# Mutating a nanobody against a DNA mismatch repair protein

The target was a DNA mismatch repair protein from Microbacteriaceae: MSAIATNATRTREPFPDVVPGLQISPAAPGLWRVTRPQGAVLGHIEQRGVGAELRFGAKRLVAGGIRSIELGEFWSSRDAAEVFR

The starting nanobody, numbered sequentially along its chain, was: QVQLQESGGGLVQAGDSLRLSCAASGRTSDIYLMGWFRQAPGKEREFVAGIKWSGDRTHYADFVKGRFTISRDNVKNTVYLQMNSLKPEDTAVYYCAALTRRLSSLSEEFYDYWGQGTQVTVSS

The predicted pose of the binder on its target:
């Protein structure tokens, strides 16, 4: 089957978009770490739902990396990354 | 700068259909995305459906499960929510909202303009 499998959350997949000014790398299945080019960690993007309910949450690291705050949910991985720029 | 007015709410029986309308006026060229949200008594407001102002992409919350359809009338600057197979748990105030930033989001904090809401009550 050549179609992208709906179980992308089962493995560490590359982030599907290139977003200028950010480096986004897999951290766990369905989870990506967002960093600046110089290596500062900004937060994470996480895949939520499957199929028609697929959406992406963005969380910013705060308190020196101890906690995260929710930045929102987005229809696409690209939009979730955009809020870090 | 954008005004939104919902209409079409009412009292219906479980299994019935209802069509909500949201008329947009003012600087409607600023709109990137329109959304419907709902709030039941004692609950947080939640996303129902969204449509890009271009009309080419839609998104639905999990609980919709194909029962609702969002659409847009390009001429009238109006967005519709066709609600079929209504259940008592769909009882809520339904709000129309407009997002002007170039992002497609389910999160209410990104929506800049809001209607006053229209009540939908579904009896068993």
């Amino acid at each position: 089957m050549s179609a992208i499998a709906t179980n992308a959350t089962r493995t560490r997949e590359p982030f599907p978009d290139v977003v200028p000014g950010l480096q986004i790398s897999p951290a766990a299945p369905g989870l990506w770490r967002v960093t600046r080019p110089q290596g500062a960690v900004l937060g994470h993007i996480e895949q939520r739902g499957v199929g028609a309910e697929l959406r992406f949450g963005a969380k910013r690291l705060v308190a020196g990396g101890i906690r995260s705050i929710e930045l929102g949910e987005f229809w696409s991985s690209r939009d979730a990354a955009e809020v870090f720029r | 700068q954008v005004q939104l007015q919902e209409s079409g709410g009412g009292l219906v029986q479980a299994g019935d259909s209802l069509r909500l309308s949201c008329a947009a006026s003012g600087r409607t060229s600023d709109i990137y995305l329109m959304g419907w949200f709902r709030q039941a008594p004692g609950k947080e407001r939640e996303f129902v459906a969204g449509i890009k102002w271009s009309g080419d992409r839609t998104h639905y919350a999990d609980f919709v499960k194909g029962r609702f359809t969002i659409s847009r009338d390009n001429v009238k600057n109006t967005v519709y929510l066709q609600m079929n197979s209504l259940k008592p748990e769909d009882t809520a105030v339904y709000y129309c909202a407009a997002l002007t930033r170039r992002l497609s989001s389910l999160s209410e904090e990104f929506y800049d303009y809001w209607g006053q809401g229209t009540q939908v009550t579904v009896s068993s």

All structures and effects on binding described here were predicted by computation, not measured.

1. The first step, S105R in the nanobody's CDR3, ranked far below the starting design. The serine had hydrogen-bonded to the backbone of target E73 and rested against target F74. With arginine, no reliable complex was predicted, probably because such a long side chain could not fit so close to the target strand.

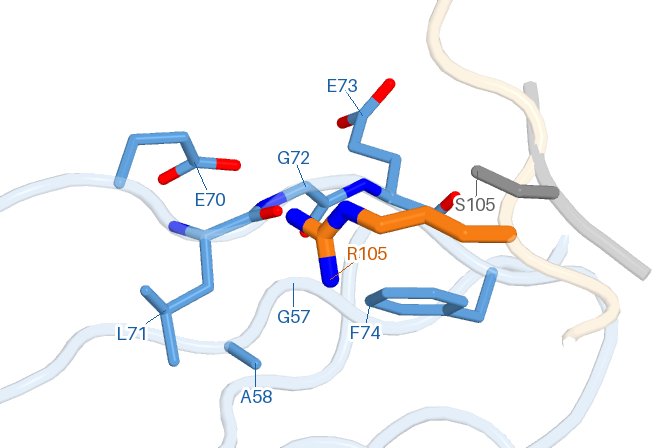
S105R laid onto the earlier pose near target E73 and F74, with the old side chain gray, the new one orange and target residues blue. Each close-up shows one of several predicted models, with close polar atoms joined by dashes; a bond that most other predictions lack is treated as absent in the text.

2. G50F in CDR2 and F110N in CDR3 together gave a large predicted loss. G50 had lain at the edge of target W75, while F110 had covered the hydrophobic target residues L71, F74 and V83. The variant could not be placed with confidence, so crowding at position 50 and lost nonpolar contact at 110 both remained possible causes.

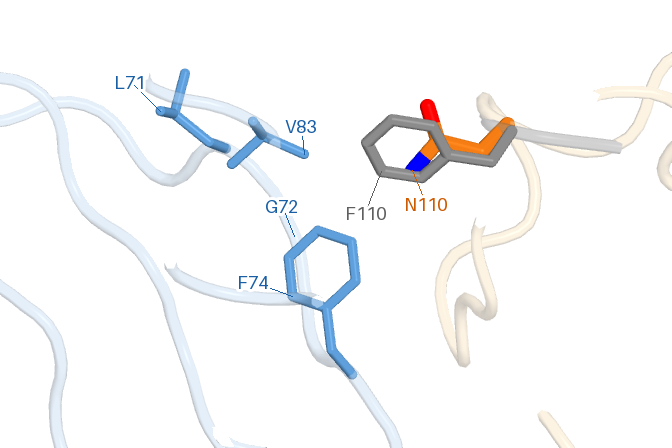
F110N superimposed on the earlier pose, beside target L71, F74 and V83.

3. Pairing K52Y in CDR2 with S107I in CDR3 ranked much lower. K52 had only grazed target W75, but S107 had hydrogen-bonded to the backbone of target E73. Isoleucine has no hydroxyl for that bond, which may partly explain why no convincing binding mode emerged.

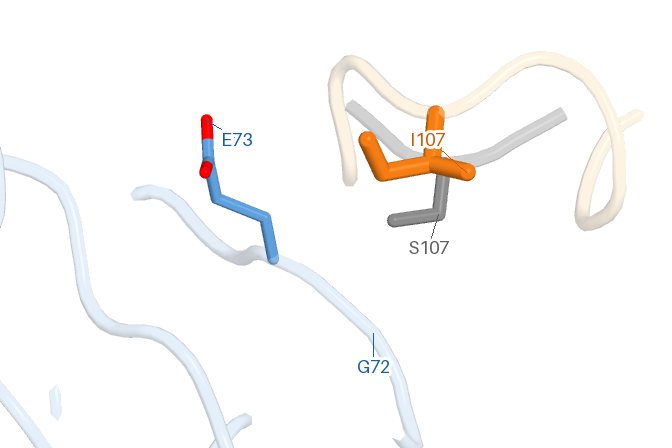
S107I beside target G72 and E73.

4. I51T in CDR2, combined with F110R, produced a predicted loss. Position 51 stayed marginal to target W75. R110 kept contact with target V83 and bonded to the backbone of target L71, but gave up the ring's packing against L71 and F74. Nanobody R57 also slipped off target W75. A new hydrogen bond from S104 to target D79 apparently did not compensate.

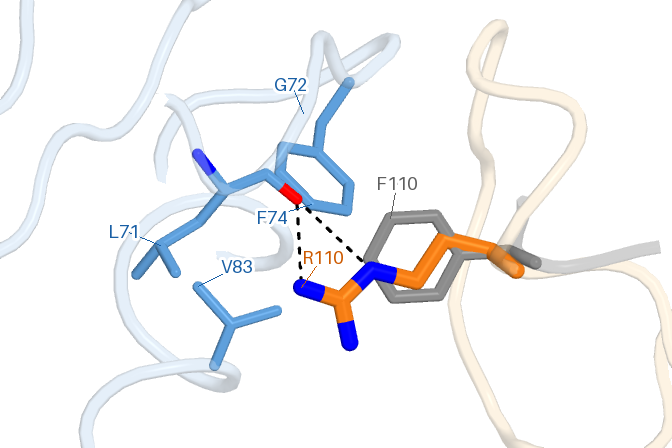
F110R among target L71, G72, F74 and V83.

5. The mutations I51V, L106W and S107T ranked far lower. Unlike the peripheral I51, L106 had been central, nestled against target R55, E73, F74 and W75 and paired backbone to backbone with E73. The variant had no dependable pose. Tryptophan may have been too bulky, although threonine could also have disturbed the bond from position 107 to target E73.

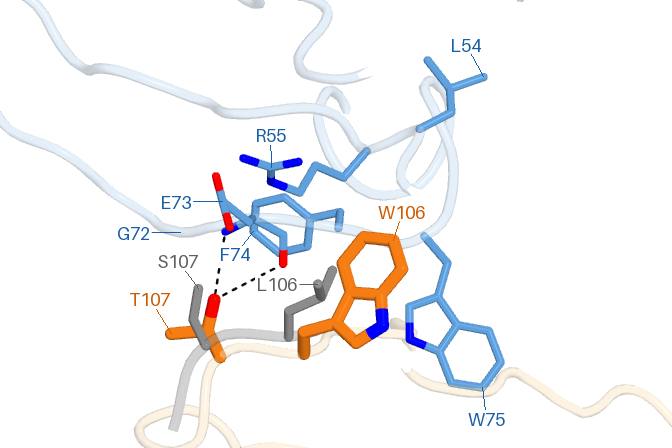
L106W and S107T with target R55, E73, F74 and W75.

6. S104A, alone in CDR3, ranked higher and replaced the starting sequence as the working design. Alanine preserved both the packing and the backbone pairing with target W75, while a backbone hydrogen bond to target D79 and the packing of R57 on target W75 dropped out. These contacts did not explain the gain, but the serine hydroxyl appeared dispensable.

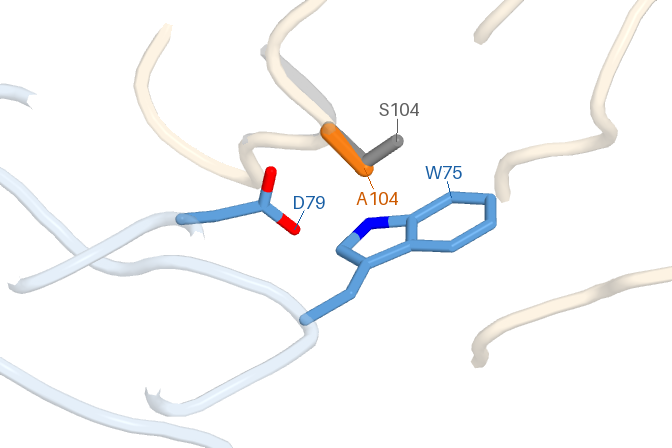
S104A next to target W75 and D79.

7. A large predicted loss followed I51F and H59F, both in CDR2. F51 made no consistent target contact. Histidine 59 had touched target R55 and W75, whereas phenylalanine reached only W75. A104 also lost its backbone bond to target W75, suggesting that the new rings had shifted how CDR3 sat.

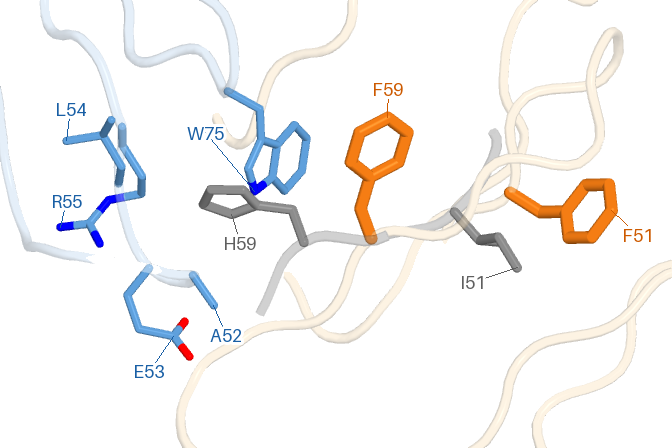
H59F and I51F near target E53, R55 and W75.

8. With R57I and T58F in CDR2, plus S105I, the nanobody ranked far below the working design. R57 and T58 had merely brushed target W75. No trustworthy complex was obtained, but removing the hydroxyl that linked S105 to the backbone of target E73 was a plausible contributor.

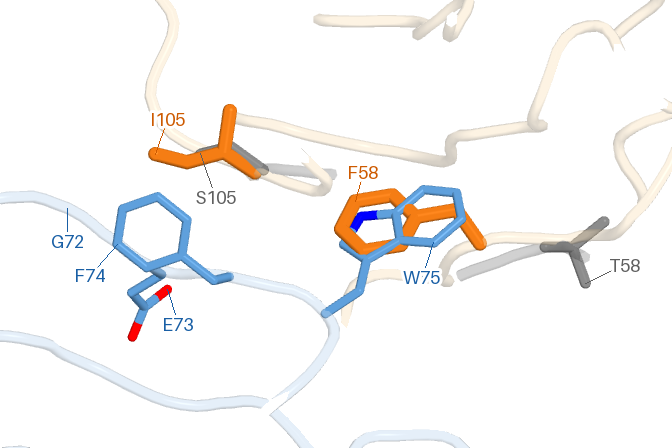
S105I and T58F laid onto the earlier pose, with target E73, F74 and W75.

9. This step combined I51V with R102K and S105P in CDR3, for a large predicted loss. V51 stayed peripheral, and K102 had no stable target contact. Proline still lay against target F74 but could not donate the hydrogen bond to target E73. Framework D62 lost its salt bridge to target R55, and new contacts, including a salt bridge from R57 to target D79, seemed insufficient to compensate.

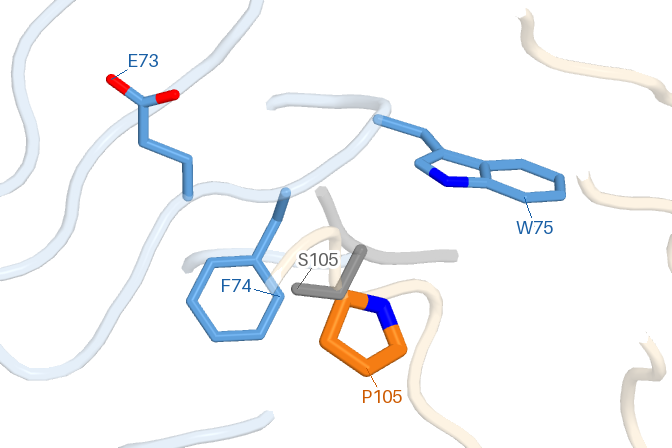
S105P beside target E73, F74 and W75.

10. G50E, R57N and S105P ranked much lower as a set. G50 and R57 had only skirted target W75, and the variant's placement was too uncertain to read contacts from. Proline again removed the serine that bonded to target E73, while glutamate may have added unwelcome bulk and negative charge near an acidic surface.

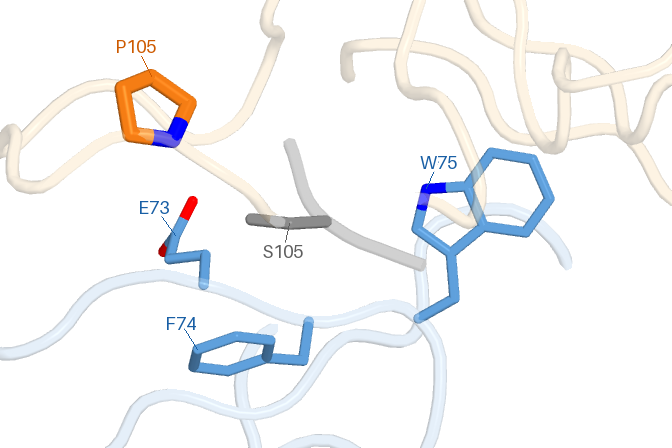
S105P superimposed on the earlier pose, near target E73, F74 and W75.

11. Introducing R57Y with the CDR3 mutations S107G and E109Y led to a large predicted loss. R57 had been on the fringe of target W75, and E109 on that of target L71 and G72. No clear pose emerged. Glycine removed the hydroxyl bonded to target E73 and may have loosened the loop, though either tyrosine could have contributed.

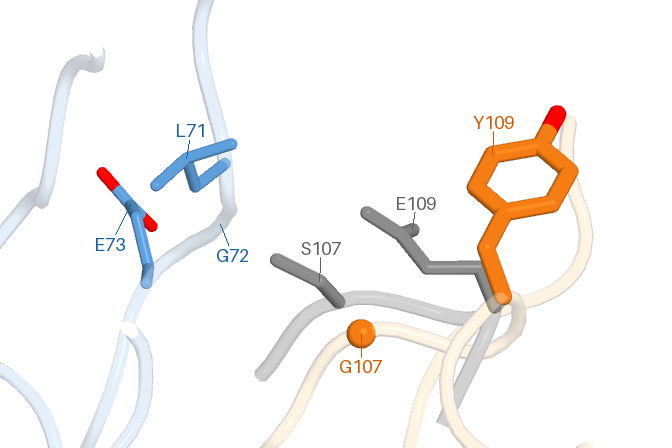
S107G and E109Y with target L71, G72 and E73.

12. I51M left the ranking essentially unchanged and was not kept. Methionine, like isoleucine, hardly reached target W75. The salt bridge between nanobody D62 and target R55 disappeared, which suggested that this charge pair mattered little.

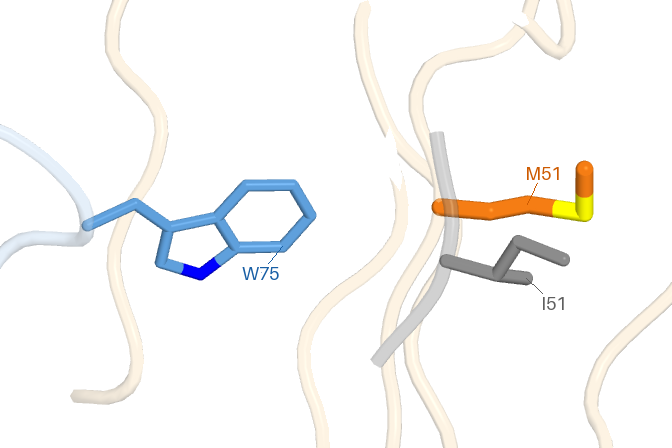
I51M near target W75.

13. The CDR3 mutations L103I, E109S and F110G ranked lower. I103 retained the leucine's contacts with target F74 and D79 and added target E82, but neither S109 nor G110 engaged the target consistently. Stripping the F110 ring from target F74 and V83, with nothing to replace it, was a likely cost.

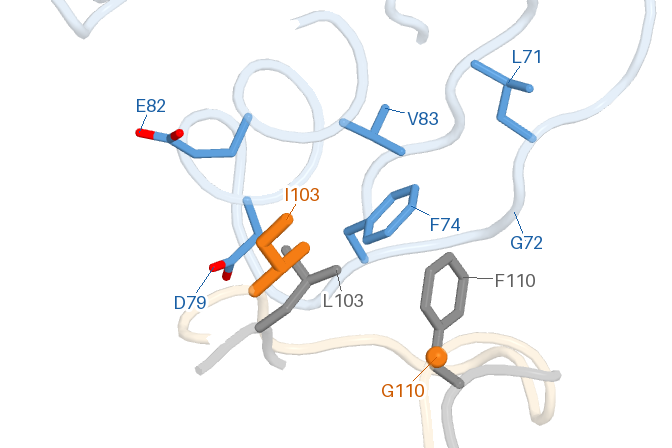
L103I and F110G among target F74, D79, E82 and V83.

14. For G50M with E109N, the predicted loss was large. Both original residues had made only glancing contact, and the variant found no well-defined position on the target. Every variant that put a side chain at position 50 had now fared badly, hinting at little room beside target W75, although none had changed that position alone.

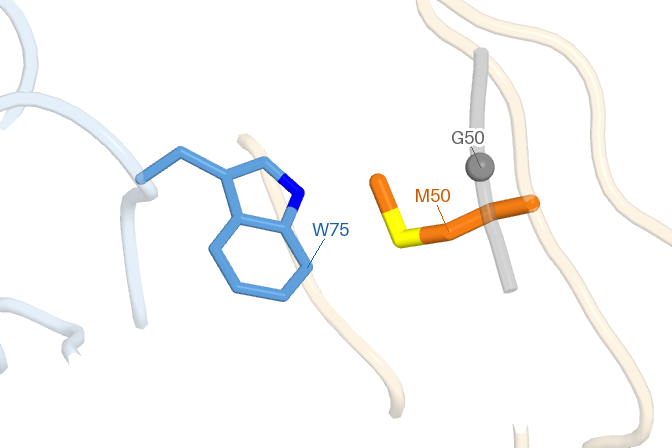
G50M beside target W75.

15. L106N and E109Q brought a predicted gain, and both joined the working design. Asparagine kept the backbone pairing with target E73 and exchanged the leucine's broad packing for a hydrogen bond to target W75. Q109 bonded to the backbone of target L71, and R57 settled back against target W75. The new bonds, or the removal of a negative charge near an acidic strand, could have helped; the two mutations' effects could not be separated.

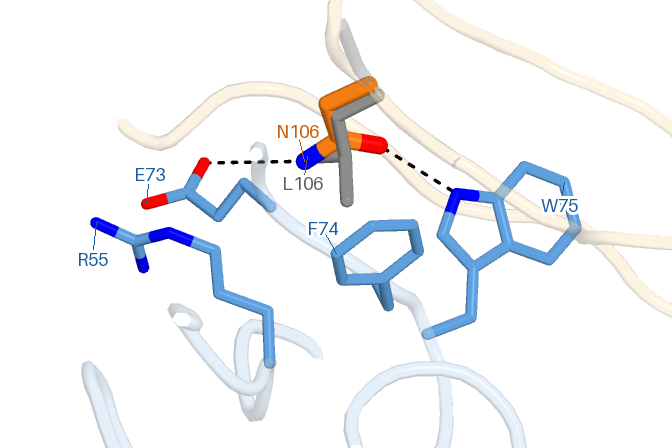
L106N with target R55, E73, F74 and W75.

16. L33F in CDR1, together with R102K and F110V, ranked higher, and all three were carried forward. F33 lay against target W75 as leucine had, now joined by framework F47. K102 and V110 made only faint contact, and R57 and H59 lost some of theirs. However, nanobody R101 now packed against target V83 and bonded to the backbone of target E82. This hold on the helix, with the aromatic rings around W75, may have offset the loss of F110.

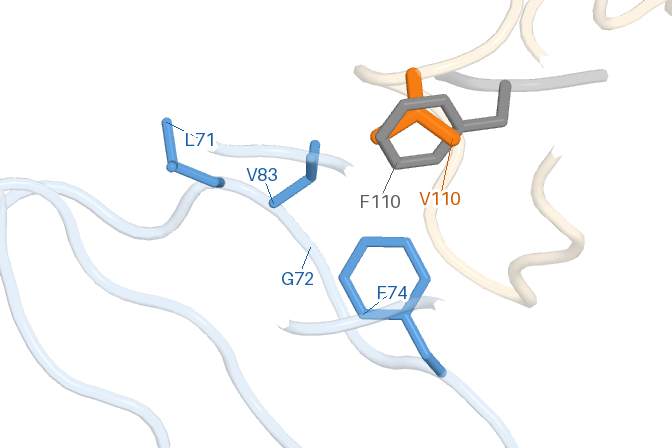
F110V near target L71, G72, F74 and V83.

17. The single mutation N106V caused a large predicted loss. Valine kept the backbone pairing with target E73 and the packing on target E73 and W75, but lacked the side-chain hydrogen bond that asparagine by then made to E73. R101 and L103 also came away from target V83, and R101 lost a bond to target R85. Since leucine had been tolerated earlier, valine's branching near the backbone may have mattered alongside the missing amide.

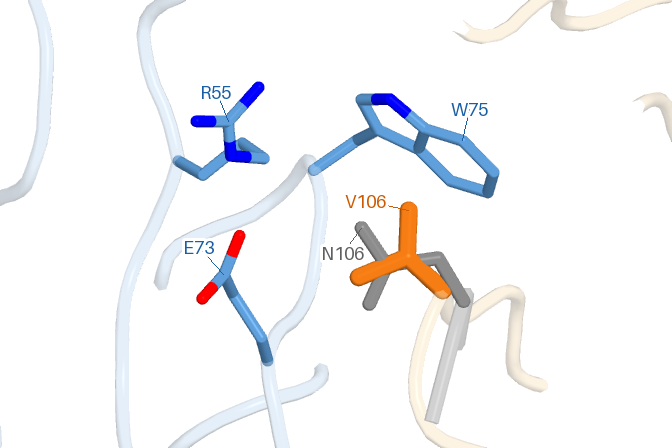
N106V beside target R55, E73 and W75.

18. R101G, L103F and A104K in CDR3 ranked far lower. Glycine erased the arginine's hydrogen bonds to the backbone of target E82, V83 and R85, along with its packing on V83. F103 lost contact with target E82 and N106 stopped packing against target E73, while K104 kept the alanine's contacts. Losing R101 looked the likeliest cause, though it was not tested alone.

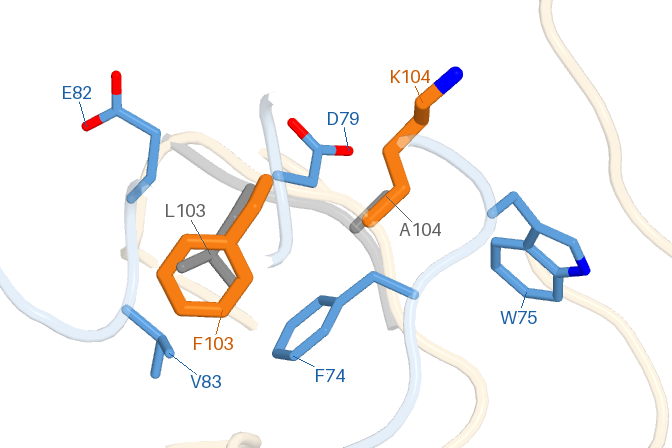
L103F and A104K with target F74, W75, D79, E82 and V83.

The best design came from step 16 and ranked far above the start. It carried L33F, R102K, S104A, L106N, E109Q and F110V: QVQLQESGGGLVQAGDSLRLSCAASGRTSDIYFMGWFRQAPGKEREFVAGIKWSGDRTHYADFVKGRFTISRDNVKNTVYLQMNSLKPEDTAVYYCAALTRKLASNSEQVYDYWGQGTQVTVSS

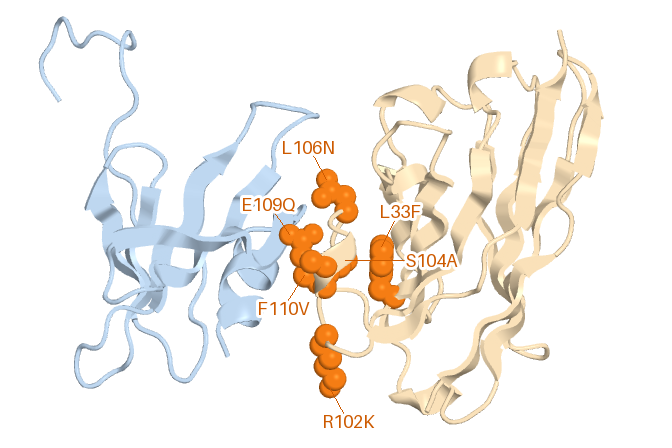
The final complex, with the target pale blue, the nanobody pale orange and side chains that differ from the start as orange spheres.

The predictions favored a binder whose CDR3 followed the target strand from L71 to F74 with compact, polar side chains. Nanobody S105 and S107 supplied hydrogen bonds to the backbone of target E73, N106 bonded to the same residue through both backbone and side chain, and neutral Q109 lay against target L71. Target W75 was best served by rings at nanobody F33, F47 and H59, with a small alanine at 104. On the target helix, the favored design used L103 for nonpolar packing and the long R101 to reach the backbone of target E82, V83 and the adjoining R85.

The clearest things to avoid were arginine at nanobody position 105 and valine at 106, each tested alone. Combined mutations also argued, less directly, against enlarging G50, replacing either serine at 105 or 107, or removing R101. Giving up F110 accompanied a predicted gain only when valine took its place and other residues made new contacts with target V83 and W75.